# Fitting a nanobody to a helix of an M48 metallopeptidase

How can a binder cover greasy side chains while satisfying the charged and polar groups between them? That is the problem at this site on an M48 family metallopeptidase, where a helix mixes valines and proline with arginine, histidine and glutamate, beside a loop and a strand.

Target sequence: MIDYKLVLSARRTLALEITDNLEVLVRAPMKLGKDKIDDFVVSHYDWIEKHMEKARIRQEKYPEPDDAEIRELIIKAKQYLPVRTVHFAELMGLKPRHVKITSAQKRLGSCSGKNGICFSWRLMRYPEAAIDYVIVHELAHIEHKNHGKLFYNRIEEILPDFRERRAALR

Starting nanobody: QVQLQESGGGLVQAGGSLRLSCKASGITFSSYHMTWYRQAPGKERELVALIGRRGIIYTVDSVKGRFTISRDNVQNTVYLEMNNLKPEDTAVYYCNARRFDSPRQYWGQGTQVTVSS

Predicted complex (target, then binder):
Amino acid sequence: MIDYKLVLSARRTLALEITDNLEVLVRAPMKLGKDKIDDFVVSHYDWIEKHMEKARIRQEKYPEPDDAEIRELIIKAKQYLPVRTVHFAELMGLKPRHVKITSAQKRLGSCSGKNGICFSWRLMRYPEAAIDYVIVHELAHIEHKNHGKLFYNRIEEILPDFRERRAALR
Amino acid sequence: QVQLQESGGGLVQAGGSLRLSCKASGITFSSYHMTWYRQAPGKERELVALIGRRGIIYTVDSVKGRFTISRDNVQNTVYLEMNNLKPEDTAVYYCNARRFDSPRQYWGQGTQVTVSS
């Protein structure tokens, strides 16, 4: 049996992920039995093996920052991202409710339904072109709440090369 | 030659108010985002408030509701109105100017703000 960490919540479905520490994490509904959770993990062994290997390769190429590097990245994020966001917001004619810096691991940026924008300090590890893409992406969500044609057309108006910038995020 | 000159710093008791000014010369002021930073002894410089060329304002949470940034494009001056000052607001306050299409930033020399308890 593969060892896994379990997080129970008010969700309706099971989910698997590989954490940055090369751990299998299962997110499951609160009322689901352990045998069902174990069956779910067993039935996805090929997925787990594949994604563990991908994560191991990524970790070798891009090691997790230590505490000193993290503190430096947070400082840079708080100094740079609000300035850059205001710039693009004015260019796009948009007004975010706020800009905040977070420690999110899975999302480099987010836009709430009330147009609050958050960025992970992890974004600062990427080239400026990729940072700008994430900023414009989250601002475009003020106008377009999904990833449809109008959303990407808006991004392309501001950043015609957005596909190249997005590719730099991998 | 670009110059940013801060003024309005000083010593004030907690709960008091100060108004910082930063007068710019040698730039097309209306084309610049203007930012106030501060640096306390032994700490990293931190962004306090900024105002875009079209007037979009960002203020950090620790001073929100107490500090107000504004600009006067006729006088080429950015202001920081600081109310309900606290000892933790003690720092050197720096004015900064930046344009979208340039990596170059301009900095003032700083003005000392000291808040006694």
């Amino acid at each position: 049996m593969i060892d896994y960490k379990l997080v129970l919540s008010a969700r309706r479905t099971l989910a698997l992920e590989i954490t940055d520490n090369l751990e299998v994490l299962v997110r499951a509904p609160m009322k689901l039995g352990k045998d069902k959770i174990d069956d779910f993990v067993v039935s996805h062994y090929d997925w787990i093996e594949k994604h563990m290997e991908k994560a191991r390769i990524r970790q070798e190429k891009y090691p997790e920052p230590d505490d000193a590097e993290i503190r430096e990245l947070i400082i840079k994020a708080k100094q740079y991202l609000p300035v850059r966001t205001v710039h693009f917001a004015e260019l796009m004619g948009l007004k975010p409710r706020h800009v905040k810096i977070t420690s999110a691991q899975k999302r480099l940026g987010s836009c709430s339904g009330k147009n609050g924008i958050c960025f992970s300090w992890r974004l600062m590890r990427y080239p400026e072109a990729a940072i700008d893409y994430v900023i414009v992406h989250e601002l475009a969500h003020i106008e377009h709440k999904n990833h449809g044609k109008l959303f990407y057309n808006r991004i392309e108006e501001i950043l015609p090369d957005f596909r190249e910038r997005r590719a730099a995020l991998r | 030659q670009v110059q940013l000159q801060e003024s309005g710093g000083g010593l004030v008791q907690a709960g008091g108010s100060l108004r910082l000014s930063c007068k710019a010369s040698g730039i097309t002021f209306s084309s610049y985002h203007m930012t106030w930073y501060r640096q306390a002894p032994g700490k990293e410089r931190e962004l306090v408030a900024l105002i875009g060329r079209r007037g979009i304002i960002y203020t950090v949470d620790s001073v929100k509701g107490r500090f107000t940034i504004s600009r006067d494009n006729v006088q080429n001056t950015v202001y920081l109105e600081m109310n309900n000052l606290k000892p933790e607001d003690t720092a050197v306050y720096y004015c900064n100017a930046r344009r979208f299409d340039s990596p170059r930033q301009y900095w003032g020399q700083g003005t000392q703000v000291t808040v006694s308890s």

All structures and binding effects here are computed judgments of a modelled interface, not measurements. Numbering runs sequentially along each chain, not by an antibody scheme. Target residues are labelled as such; the rest are the binder's. Each step modifies the reference, the best design so far.

## CDR2 and its neighbouring loops

Problem 1. What follows from G52L + I56V in CDR2, with F100I in CDR3?

Solution. Predicted binding is greatly reduced, and no reliable pose emerges. In the reference, G52 grazes target V86 and E90, I56 lies against target V86, A89 and E90, and F100 covers target R84 and H87. Crowding at 52 or lost surface at 56 and 100 could each be responsible.

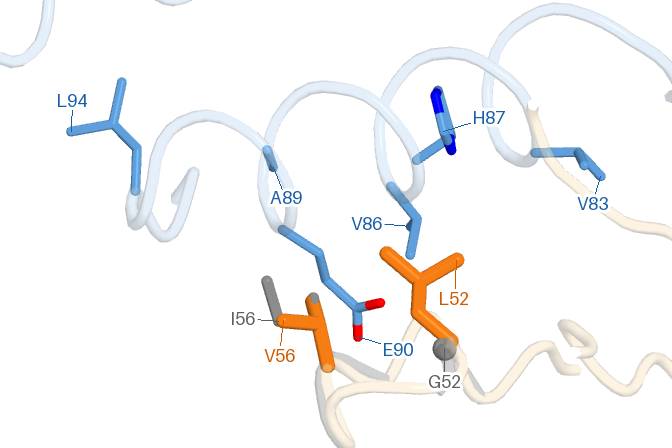
I56V and G52L overlaid on the reference pose near target V86, A89 and E90, with old side chains gray, new ones orange and target residues blue. The close-ups each come from a single predicted structure, whose polar contacts are dashed; the text follows the consensus of the predictions, so the two can differ.

Problem 2. How does G52D + R98N, in CDR2 and CDR3, fare?

Solution. It greatly reduces predicted binding, leaving the pose uncertain. Aspartate would bring negative charge close to target E90, a plausible repulsion. R98 only brushes target V83, but its replacement may also matter.

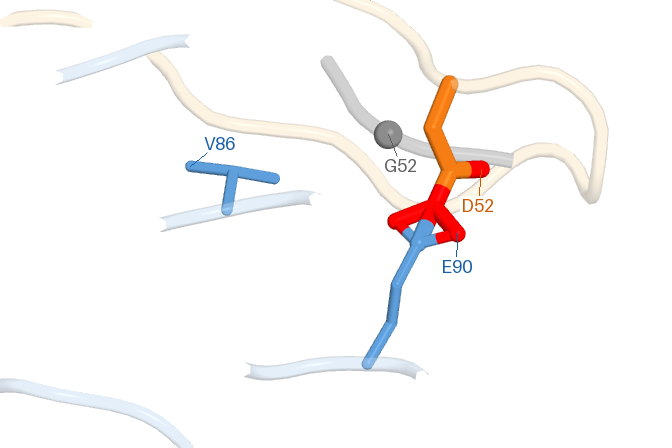
G52D with target V86 and E90.

Problem 3. What happens with H33T in CDR1, plus R53N + Y58A in CDR2?

Solution. Predicted binding is sharply reduced, with no dependable placement. Alanine removes the ring resting on target P82 and V99, a likely cost. H33 makes only glancing contacts, and R53 bonds to target E90 through its backbone, which asparagine also has.

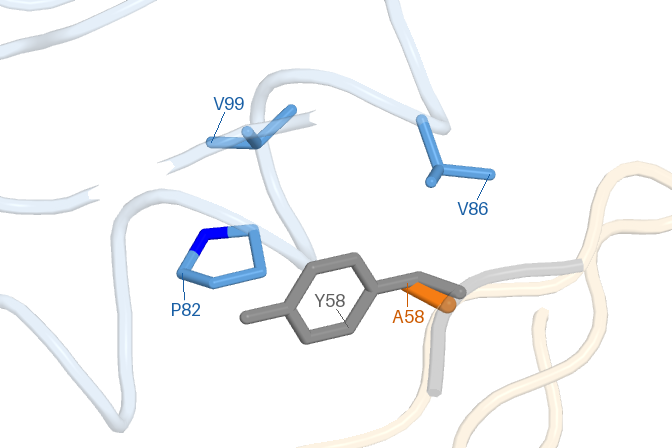
Y58A with target P82, V86 and V99.

Problem 4. What does Y58F + R98F do?

Solution. The pair reduces predicted binding, and the pose is unresolved. Position 58 loses only a hydroxyl, while 98 trades charge for a ring near target V83. The old contacts do not explain the loss.

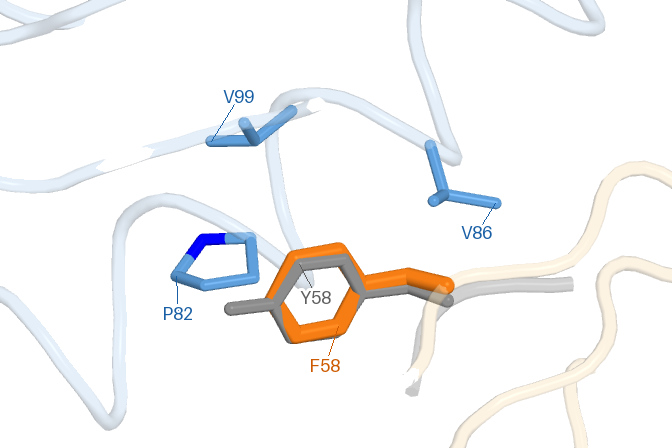
Y58F with target P82, V86 and V99.

Problem 5. What comes of R54K + I56L, both in CDR2?

Solution. Predicted binding is improved, and this becomes the reference. K54 keeps arginine's packing and backbone hydrogen bond with target E90, though a bond to that residue's backbone disappears. L56 retains target V86 and E90 and exchanges target A89 for K95. Leucine's shape may reach the target loop better, but neither substitution is tested alone.

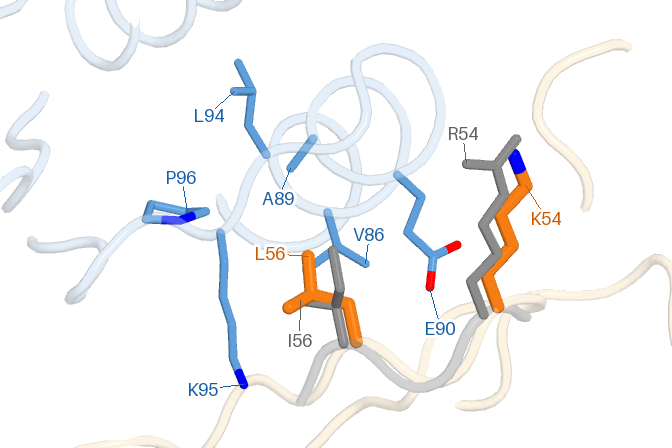
I56L and R54K with target V86, A89, E90 and K95.

## Around target P82, H87 and E90

Problem 6. How does L50Y + G55A in CDR2, with F100L, compare?

Solution. Predicted binding is heavily reduced, and no trustworthy pose remains. L50 sits on target P82, V83 and V86, where tyrosine may be too bulky. Alanine could strain the turn where G55 bonds to target E90, and leucine removes the ring now covering target R84, H87 and F88.

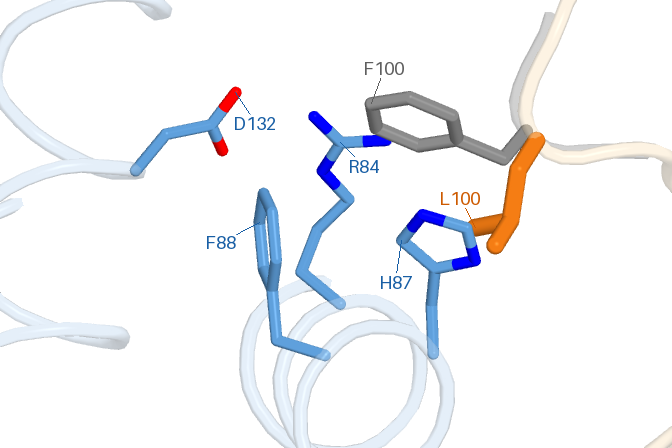
F100L overlaid on the reference pose, with target R84, H87 and F88.

Problem 7. What is the effect of H33R + R53H?

Solution. The result is much reduced predicted binding, without a settled pose. In this reference, H33 packs against and hydrogen-bonds to target H87; long, charged arginine may fit there poorly. The backbone contact of R53 offers no clear explanation.

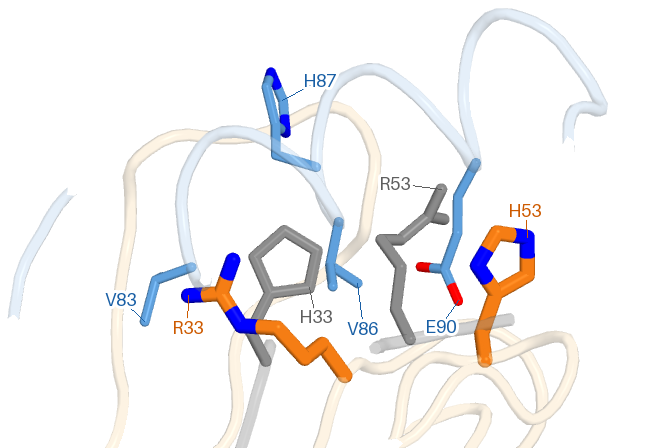
H33R and R53H with target V83, V86, H87 and E90.

Problem 8. Where does G55T + Y58F leave the design?

Solution. Predicted binding is strongly reduced, and the placement is unreliable. Branched threonine might distort the backbone facing target E90. Y58F again accompanies a loss, hinting that a hydrogen-bond donor is useful near target V99, although tyrosine shows only packing there.

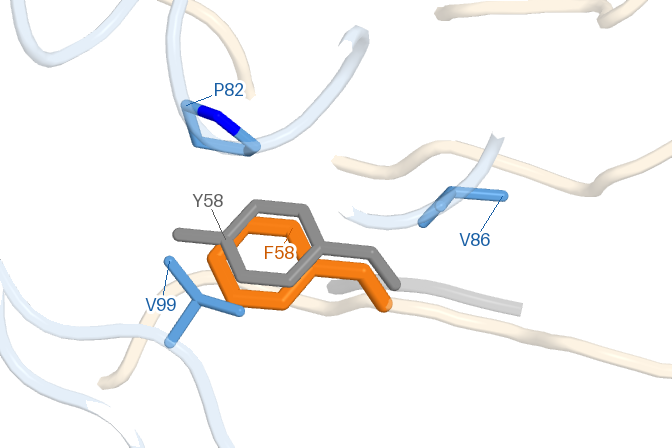
Y58F with target P82, V86 and V99.

Problem 9. What results from G52S + L56T + F100L?

Solution. These greatly reduce predicted binding, giving no credible pose. Serine adds a hydroxyl near target V86. Threonine shortens the side chain spanning target V86, E90 and K95, and position 100 again loses its ring. Poorer nonpolar coverage is a reasonable inference.

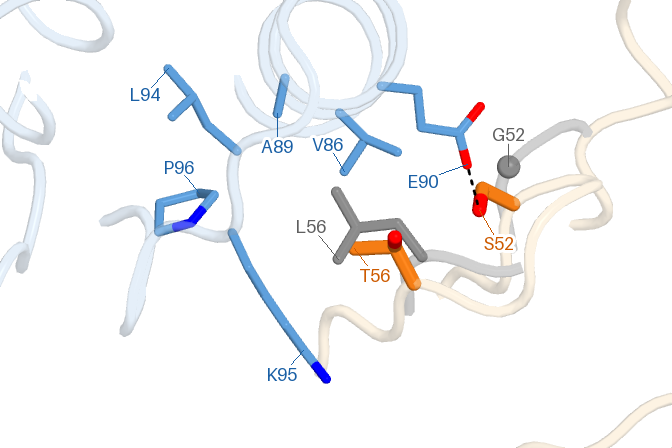
L56T and G52S with target V86, E90 and K95.

Problem 10. How does the reference respond to Y58L + F100K?

Solution. Its predicted binding is sharply reduced, and the pose becomes doubtful. Two rings go at once, one from target P82 and V99, the other from target R84, H87 and F88. Lysine may also be repelled by target R84.

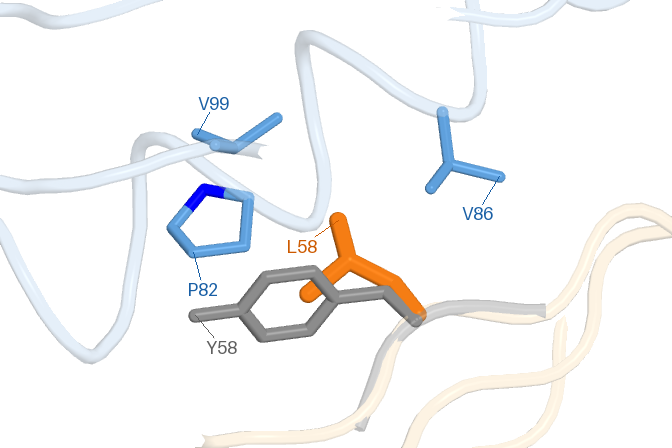
Y58L overlaid on the reference pose, with target P82, V86 and V99.

## The helix face and adjoining strand

Problem 11. What follows from H33L + Y58W + D101N, one in each CDR?

Solution. Predicted binding is greatly improved, and all three carry forward. L33 gives up histidine's hydrogen bond but packs against target V83, V86 and H87. W58 keeps target P82 and V99 and adds a hydrogen bond to the latter's backbone. N101 grazes target R84, where aspartate had no steady contact. L47 and R98 also settle against target P82 and V83, respectively. Broader packing and the new bond probably help, though their shares are unknown.

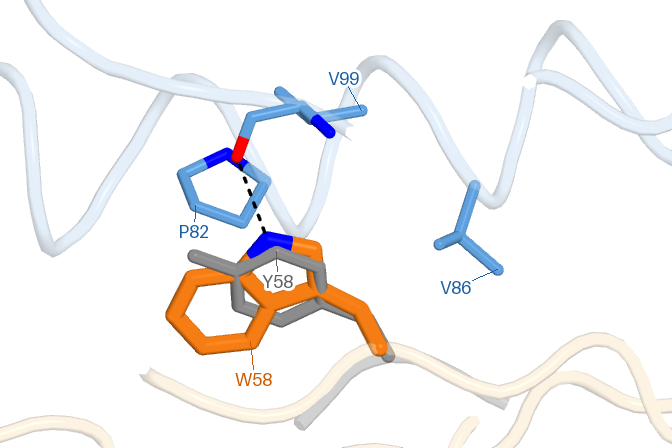
Y58W with target P82, V86 and V99.

Problem 12. What does T35Q + R98W, in CDR1 and CDR3, do?

Solution. It improves predicted binding and becomes the reference. Q35 reaches target V83, whereas threonine had no steady contact. W98 keeps target V83 and adds target R84, whose charge could suit an aromatic neighbour better than another arginine. L47 gains target Q79, while L33 loses target V83. Either substitution could account for the gain.

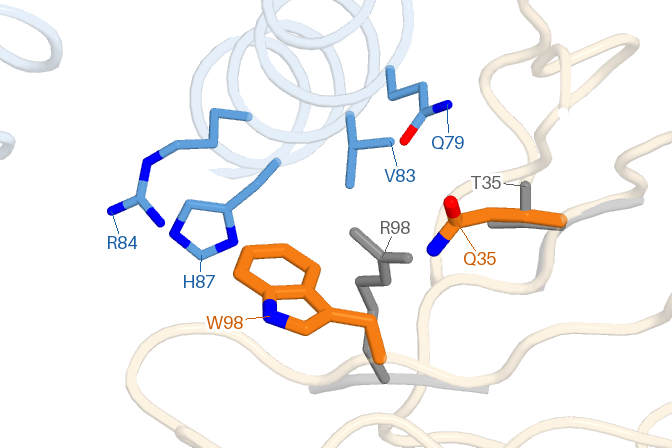
R98W and T35Q with target Q79, V83, R84 and H87.

Problem 13. How does L33S + G55H + W98M fare?

Solution. Predicted binding is reduced. S33 loses leucine's packing on target V86 and H87, M98 loses target R84, and both merely skim target V83. H55 preserves the backbone bond to target E90, so glycine is not essential for it. A new bond from Y37 to the backbone of target Q79 apparently cannot offset the thinner packing.

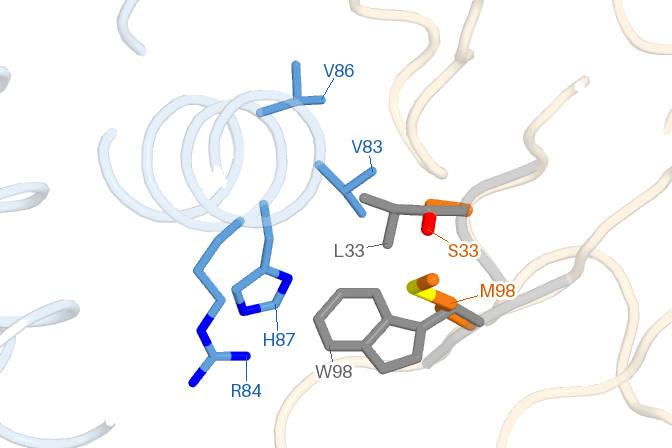
L33S and W98M with target V83, R84, V86 and H87.

## CDR2 between target E90 and V99

Problem 14. What is the effect of G52A + R53M?

Solution. Predicted binding is essentially unchanged, so the reference stays. A52 packs on target E90, which glycine only grazed. M53 keeps the backbone bond to it, suggesting that arginine's charge is dispensable. L33 shifts from target V86 to V83, L56 gains target A89, and K54 loses a bond it had regained to the backbone of target E90. These changes may cancel out.

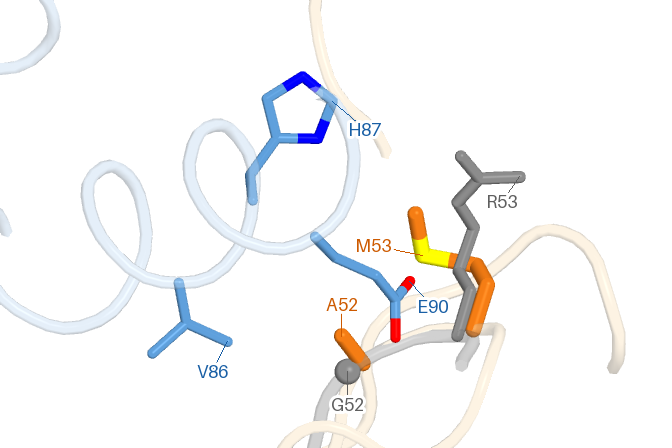
G52A and R53M with target V86, H87 and E90.

Problem 15. What happens with L56Q + W58V?

Solution. Predicted binding is greatly reduced, with no convincing pose. Glutamine puts a polar amide where leucine meets target V86, E90 and K95. Valine offers less surface to target P82 and V99 and has no side-chain donor for the strand backbone. Both plausibly contribute.

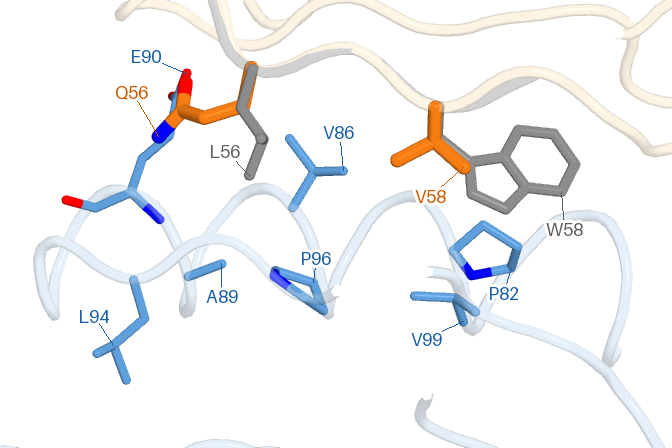
L56Q and W58V overlaid on the reference pose, with target P82, V86, E90 and V99.

## The whole interface

The best design comes from step 12 and carries H33L + T35Q + R54K + I56L + Y58W + R98W + D101N. Its predicted binding is greatly improved over the start, and its modelled interface is confident.

Final nanobody: QVQLQESGGGLVQAGGSLRLSCKASGITFSSYLMQWYRQAPGKERELVALIGRKGLIWTVDSVKGRFTISRDNVQNTVYLEMNNLKPEDTAVYYCNAWRFNSPRQYWGQGTQVTVSS

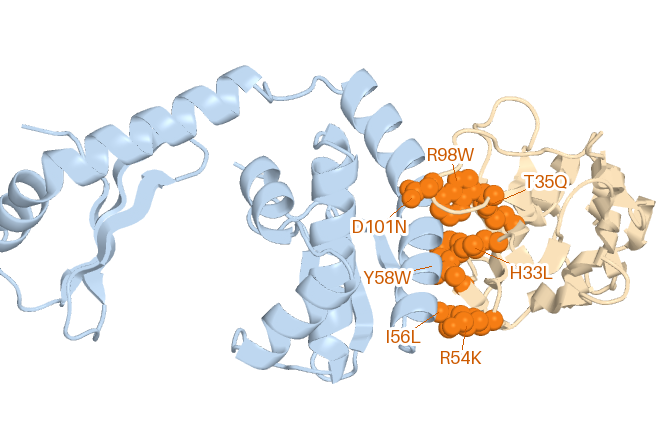
The final complex, with the target pale blue, the binder pale orange and side chains that differ from the start as orange spheres.

What does this target want? The predictions favor broad coverage of target P82, V83, V86 and H87, using leucines at 33, 47, 50 and 56, with Q35 alongside. They favor tryptophan at 58, which packs while bonding to the backbone of target V99, and aromatic W98 and F100 around target R84.

Target E90 is held largely by the backbone of binder positions 53 to 56, with lysine at 54 and room for glycine or alanine at 52. At the edges, framework residues Y37, E44 and R45 meet target I75 and Q79, and D61 forms a salt bridge with target K100.

The predictions disfavor designs with anything larger than alanine at 52, polar replacements at 56, smaller side chains at 58, or loss of the ring at 100. Because every substitution is tested in combination, these preferences remain inferences.